Designing a helical minibinder against PhoU

How can a small protein cover a surface that mixes oily side chains with charged ones? Nonpolar groups gain from leaving water, while charged groups pay for it unless they find a partner. This site on the phosphate-specific transport system accessory protein PhoU, from Gammaproteobacteria, has both kinds: its helices display leucine, isoleucine and methionine alongside arginine and glutamate.

Target sequence: MTGIAEDAGRHTDRHILSRFDGDLGHFRGLVLEMGERVRNQVLLACDALAACDIGKARKVIHDHRVIRDLDIDALEANARLFAIHQPVARDLRFVLTLSRAVYDLERIGGEAVRIADIVEALYEHQPSLRDCVIFEDVRRIGAPAVSLLERSIRAIAGEDVQLAVEVALQGKDMNDLFEGSIRRLATYLMEDPRNIRWVIDATLGIRSMERVGDHACSIARNLIYSVTGRDVRHVNAASLSPD

Starting binder: MSRRQRIFEDIVQHLHNIVVAADRPYDIGMDGDPNLQARLDAAQAKLDDAPQAFDDYLKAELG

The predicted pose of the binder on its target:
Amino acid sequence: MTGIAEDAGRHTDRHILSRFDGDLGHFRGLVLEMGERVRNQVLLACDALAACDIGKARKVIHDHRVIRDLDIDALEANARLFAIHQPVARDLRFVLTLSRAVYDLERIGGEAVRIADIVEALYEHQPSLRDCVIFEDVRRIGAPAVSLLERSIRAIAGEDVQLAVEVALQGKDMNDLFEGSIRRLATYLMEDPRNIRWVIDATLGIRSMERVGDHACSIARNLIYSVTGRDVRHVNAASLSPD
Amino acid sequence: MSRRQRIFEDIVQHLHNIVVAADRPYDIGMDGDPNLQARLDAAQAKLDDAPQAFDDYLKAELG
């Protein structure tokens, strides 16, 4: 009697767990694909802004459709996980980490489009910027932003809390980079107030790069929270280090 | 602080104000807020006005 009931229960439990692993793997796969495509969009948008390259900007705007489709697919996969499996404890925290990553990735994709829109505005109204005074400012903040994004996606893929800690710590530099860029851009207005149009556009493009970095850090912090149960937005580097 | 130094810091502040104004529409997204459209409209109006206010400042101080 006990053996028959135990076998039936074990068989059912194995089936349920295998279905959960499959549905989780599908959702995780969508998130990682979305991450790779968003990373490529941000890189292309930053390159477009640095070189005033209208062709790259138009490609970013056109290809954003793929990211919108992945966002929809990921939201559906997320909803299915909750509706069917009702995950608890560690599984719930990991599903929430992936759900929050989808949100941040969708926002980052939006920032790439905003950067591309700025390139189109600069190209149309400021053709002389093709010799491009903003190239170094773009590189100064864009390269770290792309690096944080790339590493945050790798941290998710590997469930690598130590890499996520590194991202969260280095992401604190983004505001200083942004502030430095604003102050440098302000000198162009002291020199010639007629620079106002492109200085505003450059400021907004650089802000979008900072927001990419901020969202990448949000992905990293949510992964850290899923493992440690601690919210690291308000703690210093010493308390993040594993003992 | 010299007049040039004060004008520089004012320019920096205007650039920050434009950033905040541009961020506001993207930060508004609360489902169920009965005032959502009014908040979006107010945020957009501030964003539309900020470049002109900044240009007016520059003309007054550096023109």
């Amino acid at each position: 009697m006990t053996g028959i009931a135990e076998d039936a229960g074990r068989h059912t439990d194995r089936h349920i767990l295998s279905r959960f692993d499959g549905d989780l793997g599908h959702f995780r796969g969508l998130v990682l694909e979305m991450g790779e495509r968003v990373r490529n969009q941000v890189l292309l948008a930053c390159d477009a802004l640095a070189a005033c390259d209208i062709g790259k900007a138009r490609k970013v705007i056109h290809d954003h459709r793929v990211i919108r489709d992945l966002d929809i697919d990921a939201l559906e996969a997320n909803a299915r996980l909750f509706a069917i499996h009702q995950p608890v404890a560690r599984d719930l925290r990991f599903v929430l980490t992936l759900s929050r990553a989808v949100y941040d990735l969708e926002r980052i994709g939006g920032e790439a489009v905003r950067i591309a829109d700025i390139v189109e505005a600069l190209y149309e109204h400021q053709p002389s910027l093709r010799d491009c005074v903003i190239f170094e400012d773009v590189r100064r903040i864009g390269a770290p932003a792309v690096s944080l994004l790339e590493r945050s996606i790798r941290a998710i893929a590997g469930e690598d809390v130590q890499l996520a800690v590194e991202v969260a710590l280095q992401g604190k530099d983004m505001n200083d980079l942004f502030e430095g860029s604003i102050r440098r851009l302000a000198t162009y207005l002291m020199e010639d107030p007629r620079n106002i149009r492109w200085v505003i556009d450059a400021t907004l493009g650089i802000r979008s790069m900072e927001r990419v970095g901020d969202h990448a850090c949000s992905i990293a912090r949510n992964l850290i929270y899923s493992v440690t149960g601690r919210d690291v937005r308000h703690v210093n580097a010493a308390s993040l280090s594993p003992d | 602080m010299s007049r040039r130094q004060r004008i520089f810091e004012d320019i920096v502040q205007h650039l920050h104000n434009i950033v905040v104004a541009a961020d506001r529409p993207y930060d508004i997204g609360m489902d169920g807020d009965p005032n959502l459209q009014a908040r979006l409209d107010a945020a957009q109006a501030k964003l539309d006005d900020a470049p002109q206010a900044f240009d007016d400042y520059l003309k007054a101080e550096l023109g």

The binder has 63 residues, so every residue numbered above 100 below belongs to the target. Each effect reflects how a predictive model rates the interface, so structures and outcomes alike are computed, not measured. Every mutant is made from, and compared with, the best design so far, called the baseline.

1. I11N likely makes the binder a far looser one than the baseline, by prediction. In the starting design, Ile11 on binder helix 1 rests against target Ala186, Leu189 and Met190. With asparagine there, the binder cannot be placed reliably on the target. A polar amide probably gives up its water without finding hydrogen-bond partners among these nonpolar side chains. Ile11 stays.

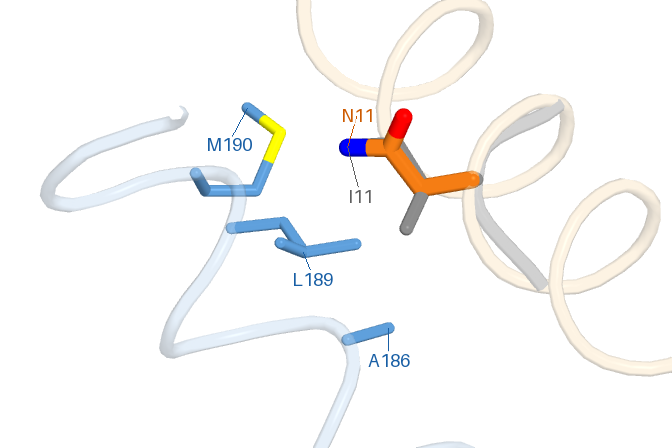
I11N beside target Ala186, Leu189 and Met190, with the old side chain gray, the new one orange and target residues blue. Only one of the repeated predictions is pictured each time, with dashes for its possible hydrogen bonds; some don't hold up in repeat predictions, and the text doesn't count them.

2. In the H16D mutant, the predicted bond with the target is about as strong as in the baseline. His16 on helix 1 hydrogen-bonds to target Glu179 and touches Ile182. Aspartate loses these contacts and brings a negative charge close to Glu179. That looks unfavorable, so the contacts do not explain the tolerance. The change is not kept.

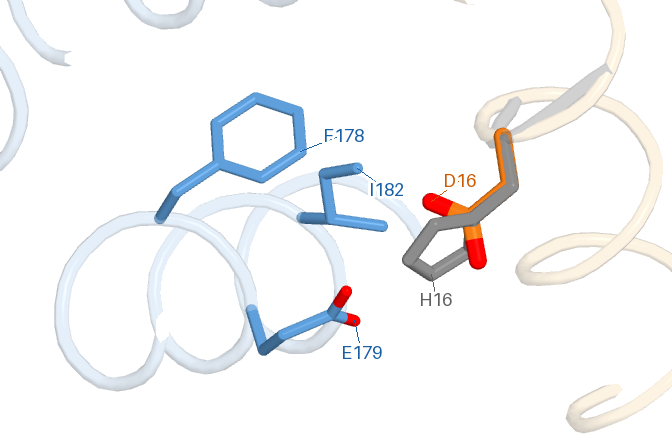
H16D with target Phe178, Glu179 and Ile182.

3. For I11V/F54D/L62Y, the computed call is far worse. In the baseline, binder Ile11 meets the patch around target Leu189, while on helix 2 Phe54 covers Leu189, Ile196 and Ile200, and Leu62 touches Met190 and Pro193. The mutant yields no trustworthy complex. A charged aspartate facing hydrocarbon is a plausible cause, but the smaller valine and bulkier tyrosine may contribute. All are dropped.

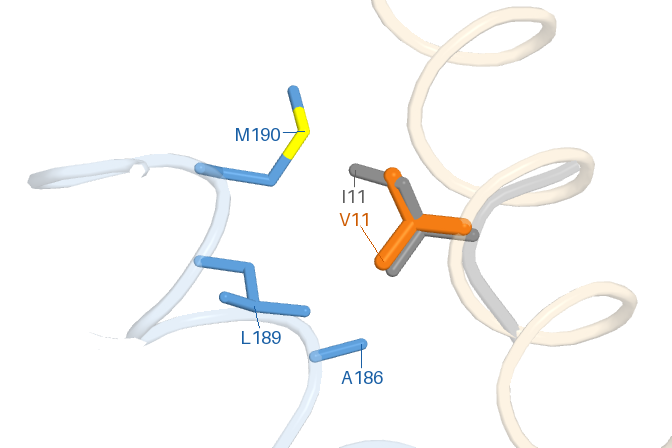
I11V with target Ala186, Leu189 and Met190.

4. Y26F/P51K/F54L appears to improve predicted binding greatly. On helix 1, Phe26 lies against target Arg114 as tyrosine did, but without a hydroxyl. On helix 2, Lys51 inherits proline's contact with Ile200, and Leu54 meets Leu189, Ile196 and Ile200 as phenylalanine did. Since the partners are the same, they alone do not explain the gain. Replacing proline may alter the helix, and leucine may fit better, but this mutant cannot separate the effects. It becomes the baseline.

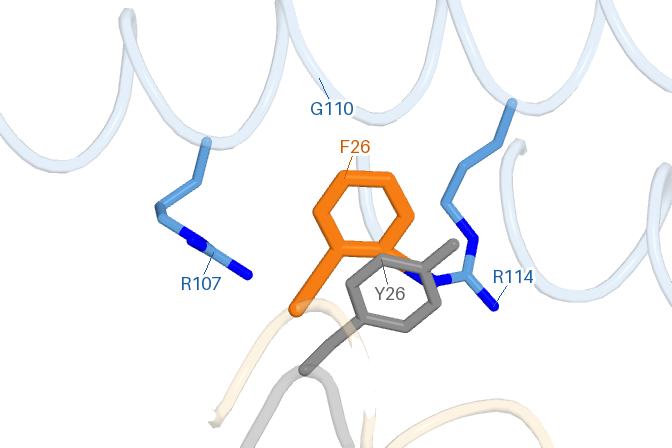
Y26F with target Arg107, Gly110 and Arg114.

5. In the A22L mutant, predicted recognition of the target is far poorer. Ala22 on helix 1 accepts a hydrogen bond from target Arg114 through its backbone. Leucine instead touches Leu204, and binder Phe8 picks up Thr187, but the hydrogen bond is gone. The larger side chain may push the backbone away from the arginine, a cost that extra nonpolar contact does not repay. Ala22 stays.

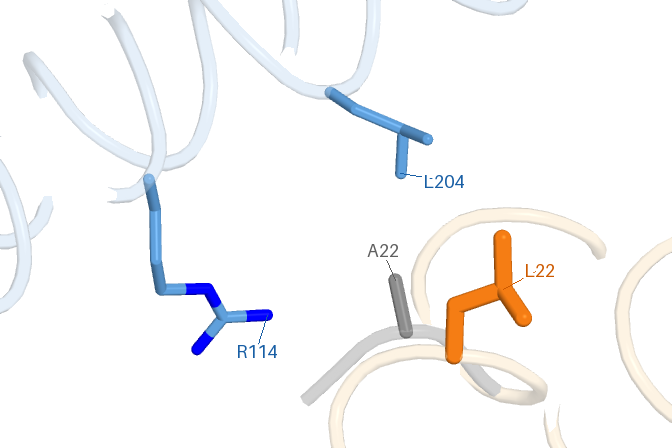
A22L with target Arg114 and Leu204.

6. The modelled interaction made by the D33G mutant gains strength over the baseline. Position 33 lies in the binder's loop, where neither residue keeps a steady contact with the target. New contacts appear along helix 1: Ala22 reaches target Leu204, Asp23 forms a salt bridge with Arg114, and Phe26 meets Glu111. Glycine allows backbone angles that other residues disfavor, so it may ease the turn and let the helix settle. This change is carried forward into the baseline.

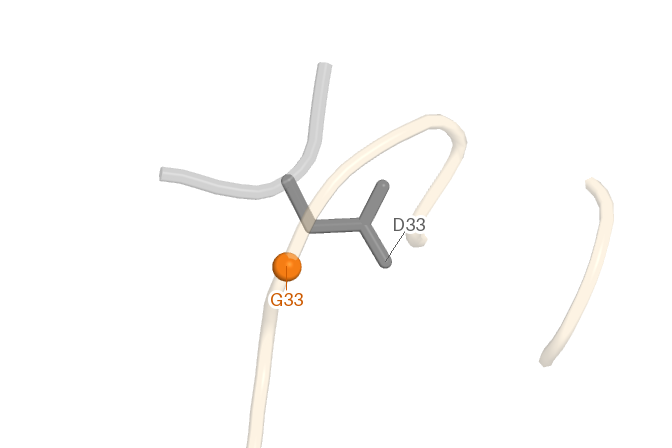
D33G in the binder's loop, with no target residue near enough to draw.

7. D23Y likely leaves the binder far looser than the baseline in the prediction. Asp23 on helix 1 forms salt bridges with target Arg114, Arg207 and Arg211. The tyrosine mutant has no dependable bound arrangement. A compact carboxylate suits this cluster of positive charges, whereas a large neutral ring presumably crowds it and leaves the charge unbalanced. Asp23 stays.

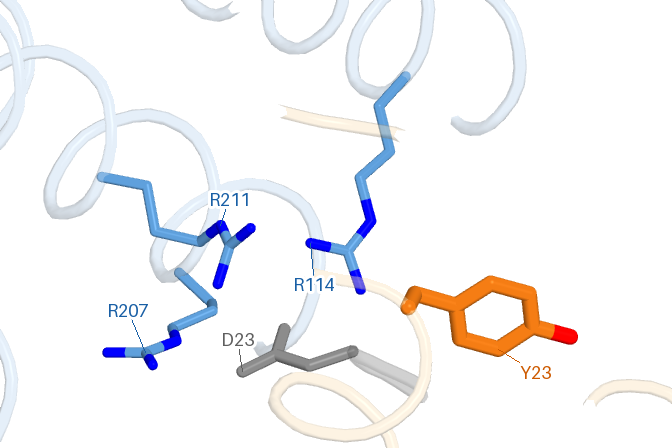
D23Y, overlaid on the earlier design's pose, with target Arg114, Arg207 and Arg211.

8. In the F26N/D31L/L54H mutant, the computed bond with the target is far weaker than in the baseline. Beforehand, binder Phe26 covers target Gly110, Glu111 and Arg114, Asp31 pairs with Arg107, and Leu54 sits on Ile196 and Ile200. Afterward the binder's position is uncertain. The changes put polar groups where nonpolar ones fit and remove a complementary charge, any of which could hurt. None is kept.

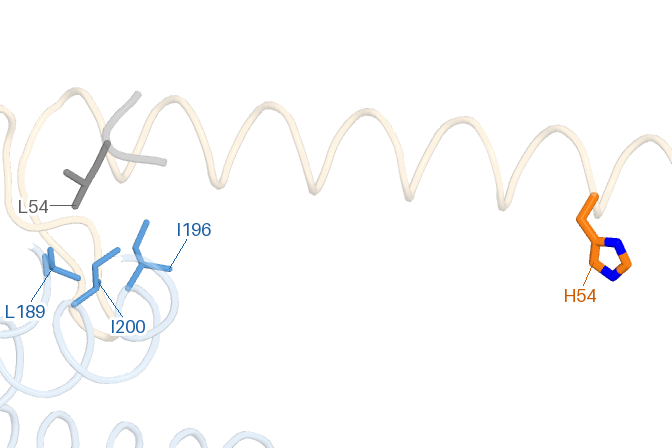
L54H, overlaid on the earlier design's pose, with target Leu189, Ile196 and Ile200.

9. For R4Y/I18V/L62Y, the predicted call is worse. Binder Tyr4 keeps arginine's contact with target Met190. Tyr62 retains Pro193, adds Met190 and hydrogen-bonds to its backbone. Val18, however, only grazes Ile200 and Leu204, where isoleucine sat firmly on Ile200. Elsewhere, binder Phe8 and Leu54 gain contacts, while Asp23 loses its bridge to Arg114 and Phe26 leaves Gly110. The losses seem to outweigh the gains, though no single change can be blamed. The baseline stands.

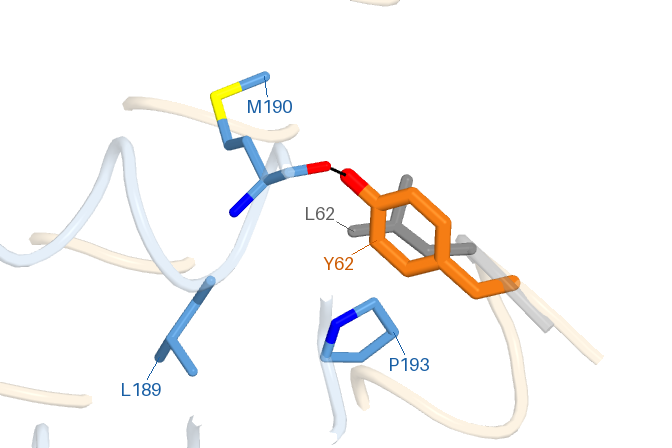
L62Y with target Leu189, Met190 and Pro193.

10. F26H appears to impair modelled binding. Binder His26 still touches target Arg114 and makes a hydrogen bond to Glu111, but gives up phenylalanine's broader cover of Gly110 and Glu111. Binder Asp23 also loses Arg114, although Leu54 regains Leu189. Glycine leaves the target's backbone exposed, and a larger, nonpolar ring probably lies over it better. Phe26 stays.

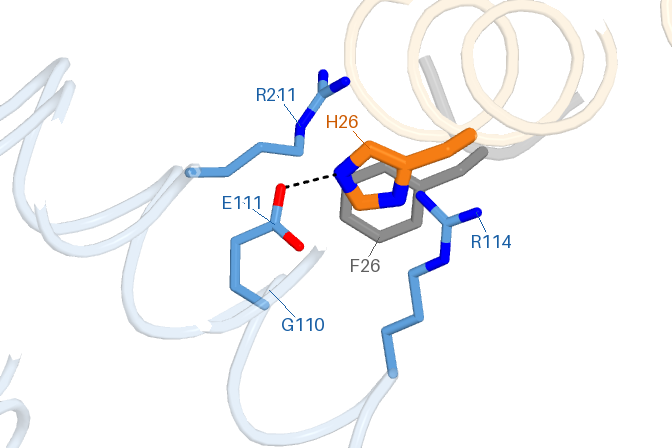
F26H with target Gly110, Glu111, Arg114 and Arg211.

11. In the F26Y mutant, computed recognition of the target is poorer. Restoring the starting tyrosine adds a hydrogen bond to target Glu111 and contact with Arg211, but the ring leaves Gly110. Binder Ala22 loses Leu204, and the salt bridges from Asp23 to Arg114 and Asp31 to Arg107 disappear. Accommodating the hydroxyl may displace this end of helix 1. This isolated reversal suggests that Y26F supplies some of the gain in mutant 4, and Phe26 is retained.

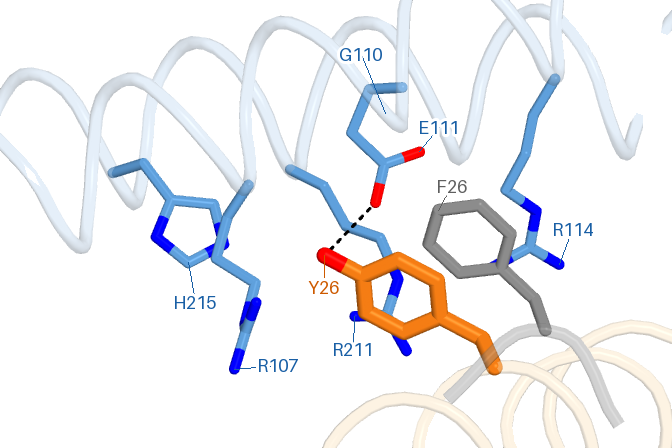
F26Y with target Arg107, Gly110, Glu111, Arg114, Arg211 and His215.

12. The predicted interaction made by the H16K/F26H/R39E mutant loses strength against the baseline. Binder Lys16 replaces histidine's hydrogen bond to target Glu179 with a salt bridge, but no longer touches Ile182. His26 bonds to Glu111 and leans on Arg211 in place of Gly110 and Arg114. Position 39 on helix 2 has no lasting target contact either way. Binder Ala22 and Asp23 lose their bonds to Arg114, and Met30 loses Arg107. F26H is unfavorable alone and may account for the decline. None of the changes is kept.

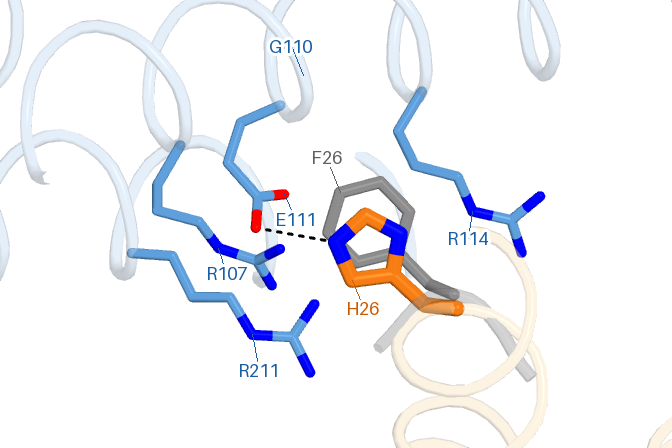
F26H with target Arg107, Gly110, Glu111, Arg114 and Arg211.

13. F8L/E9L/L62Y is predicted to make the binder far looser than the baseline. Binder Phe8 normally spans target Arg183, Ala186 and Met190, Glu9 pairs with Arg183, and Leu62 touches Pro193. No convincing complex emerges for the mutant. Shrinking the ring and removing the acid could both loosen helix 1 around Arg183, though the tyrosine may share responsibility. The baseline is unchanged.

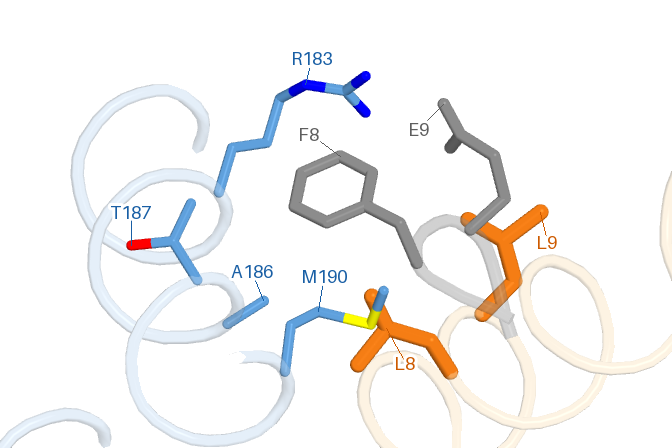
F8L/E9L, overlaid on the earlier design's pose, with target Arg183, Ala186, Thr187 and Met190.

14. In the H16Y/V19Q/D23E mutant, the bond with the target is expected to be far weaker than in the baseline. There, binder His16 bonds to target Glu179, Val19 nestles against Phe178 and Arg207, and Asp23 engages the arginine cluster. The mutant's placement is too uncertain to read. Glutamine brings polarity to a nonpolar contact, glutamate holds its charge farther out, and tyrosine adds bulk. Keeping the charge at position 23 is not enough in this combination, which is discarded.

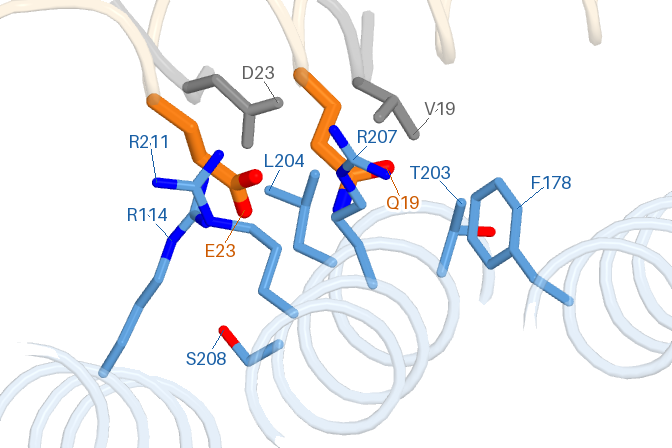
V19Q/D23E, overlaid on the earlier design's pose, with target residues including Arg114, Phe178, Arg207 and Arg211.

15. For K51I, the computed call is worse. Both side chains touch target Ile200, so the local contact does not explain the result. The losses are on helix 1, where Asp23 parts from Arg114 and Phe26 from Gly110 and Glu111. Isoleucine branches close to the backbone and may shift how the helices sit, whereas lysine offers a flexible hydrocarbon stem. Lys51 stays.

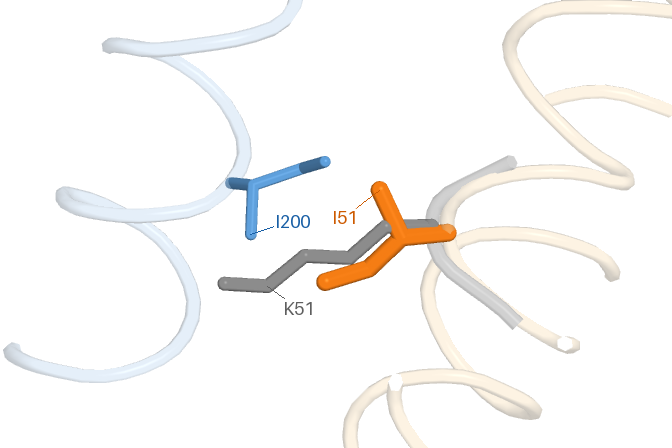
K51I with target Ile200.

16. F26Y/D27G/L58M appears to impair predicted binding severely. In the baseline, binder Phe26 lies over target Gly110, Asp27 pairs with Arg211, and Leu58 on helix 2 fits among Leu189, Pro193 and Ile196. The mutant cannot be positioned with confidence. F26Y alone costs less, so the other changes probably add to the damage: glycine removes a charge and tends to destabilize helices, and methionine reshapes a nonpolar contact. All are dropped.

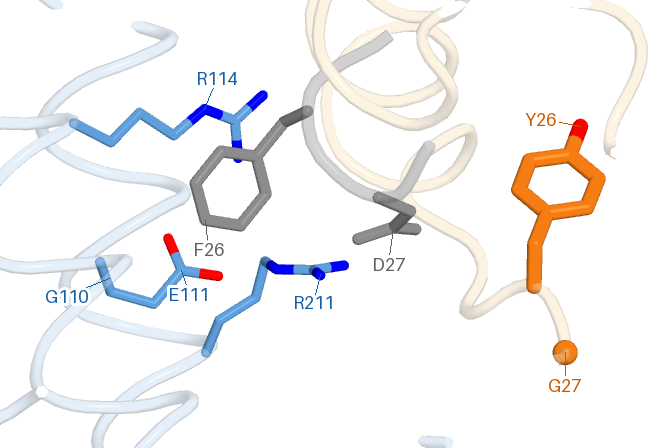
F26Y/D27G, overlaid on the earlier design's pose, with target Gly110, Glu111, Arg114 and Arg211.

17. In the D23W/L58I/L62W mutant, modelled recognition of the target is far poorer. The changes remove the carboxylate that binder Asp23 offers the target's arginines and replace the leucines lying against target Pro193. No reliable bound structure results. An aromatic residue at position 23 echoes D23Y and could be sufficient cause, but the helix 2 changes are not tested alone. The baseline stands.

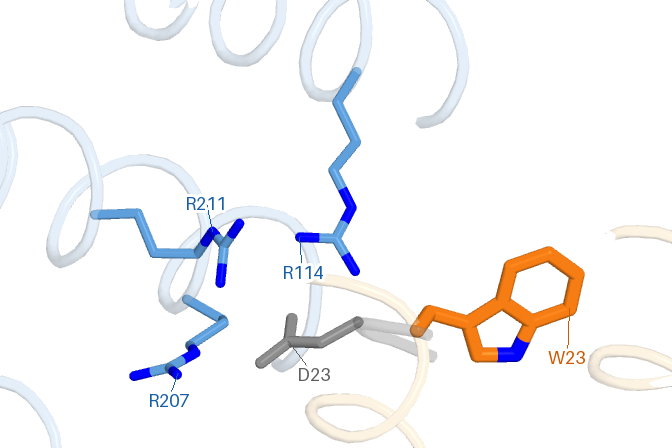
D23W, overlaid on the earlier design's pose, with target Arg114, Arg207 and Arg211.

The best design overall is mutant 6, which carries Y26F/D33G/P51K/F54L. It is predicted to bind far better than the start, and its interface is modelled with confidence.

Final binder: MSRRQRIFEDIVQHLHNIVVAADRPFDIGMDGGPNLQARLDAAQAKLDDAKQALDDYLKAELG

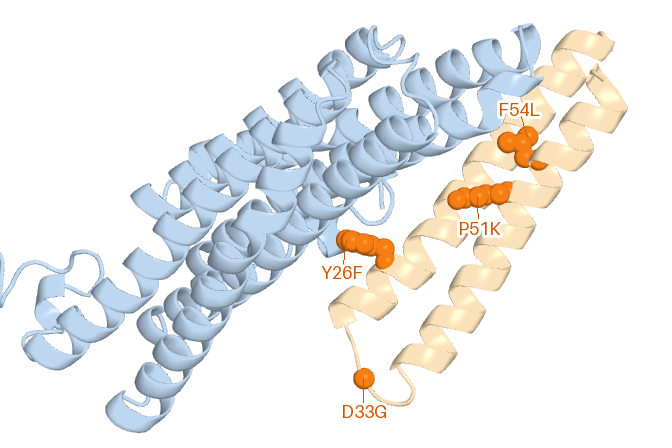
The whole final complex, with the target pale blue, the binder pale orange and side chains that differ from the start as orange spheres.

The predictions favor a binder that matches each part of this site separately. Over the target's nonpolar stretch from Ala186 to Ile200, they favor hydrophobic side chains: Phe8, Ile11, Leu15 and Ile18 on helix 1, and Leu54, Leu58 and Leu62 on helix 2. Of these, only Ile11 is tested alone, and the case for the others rests on modelled contacts or combined changes.

Opposite the target's arginines, the favored design places acids, with Asp23 among Arg114, Arg207 and Arg211, supported by Glu9, Asp27 and Asp31 along the same helix. The predictions also prefer a small alanine at position 22, a nonpolar aromatic ring at 26, glycine at loop position 33, and lysine over isoleucine at 51. Position 16 tolerates aspartate in place of histidine.

They disfavor a polar residue at 11, bulk at 22 and an aromatic residue at 23. They also argue against seeking a hydrogen bond from position 26 at the expense of covering target Gly110 and keeping binder Asp23 paired with target Arg114.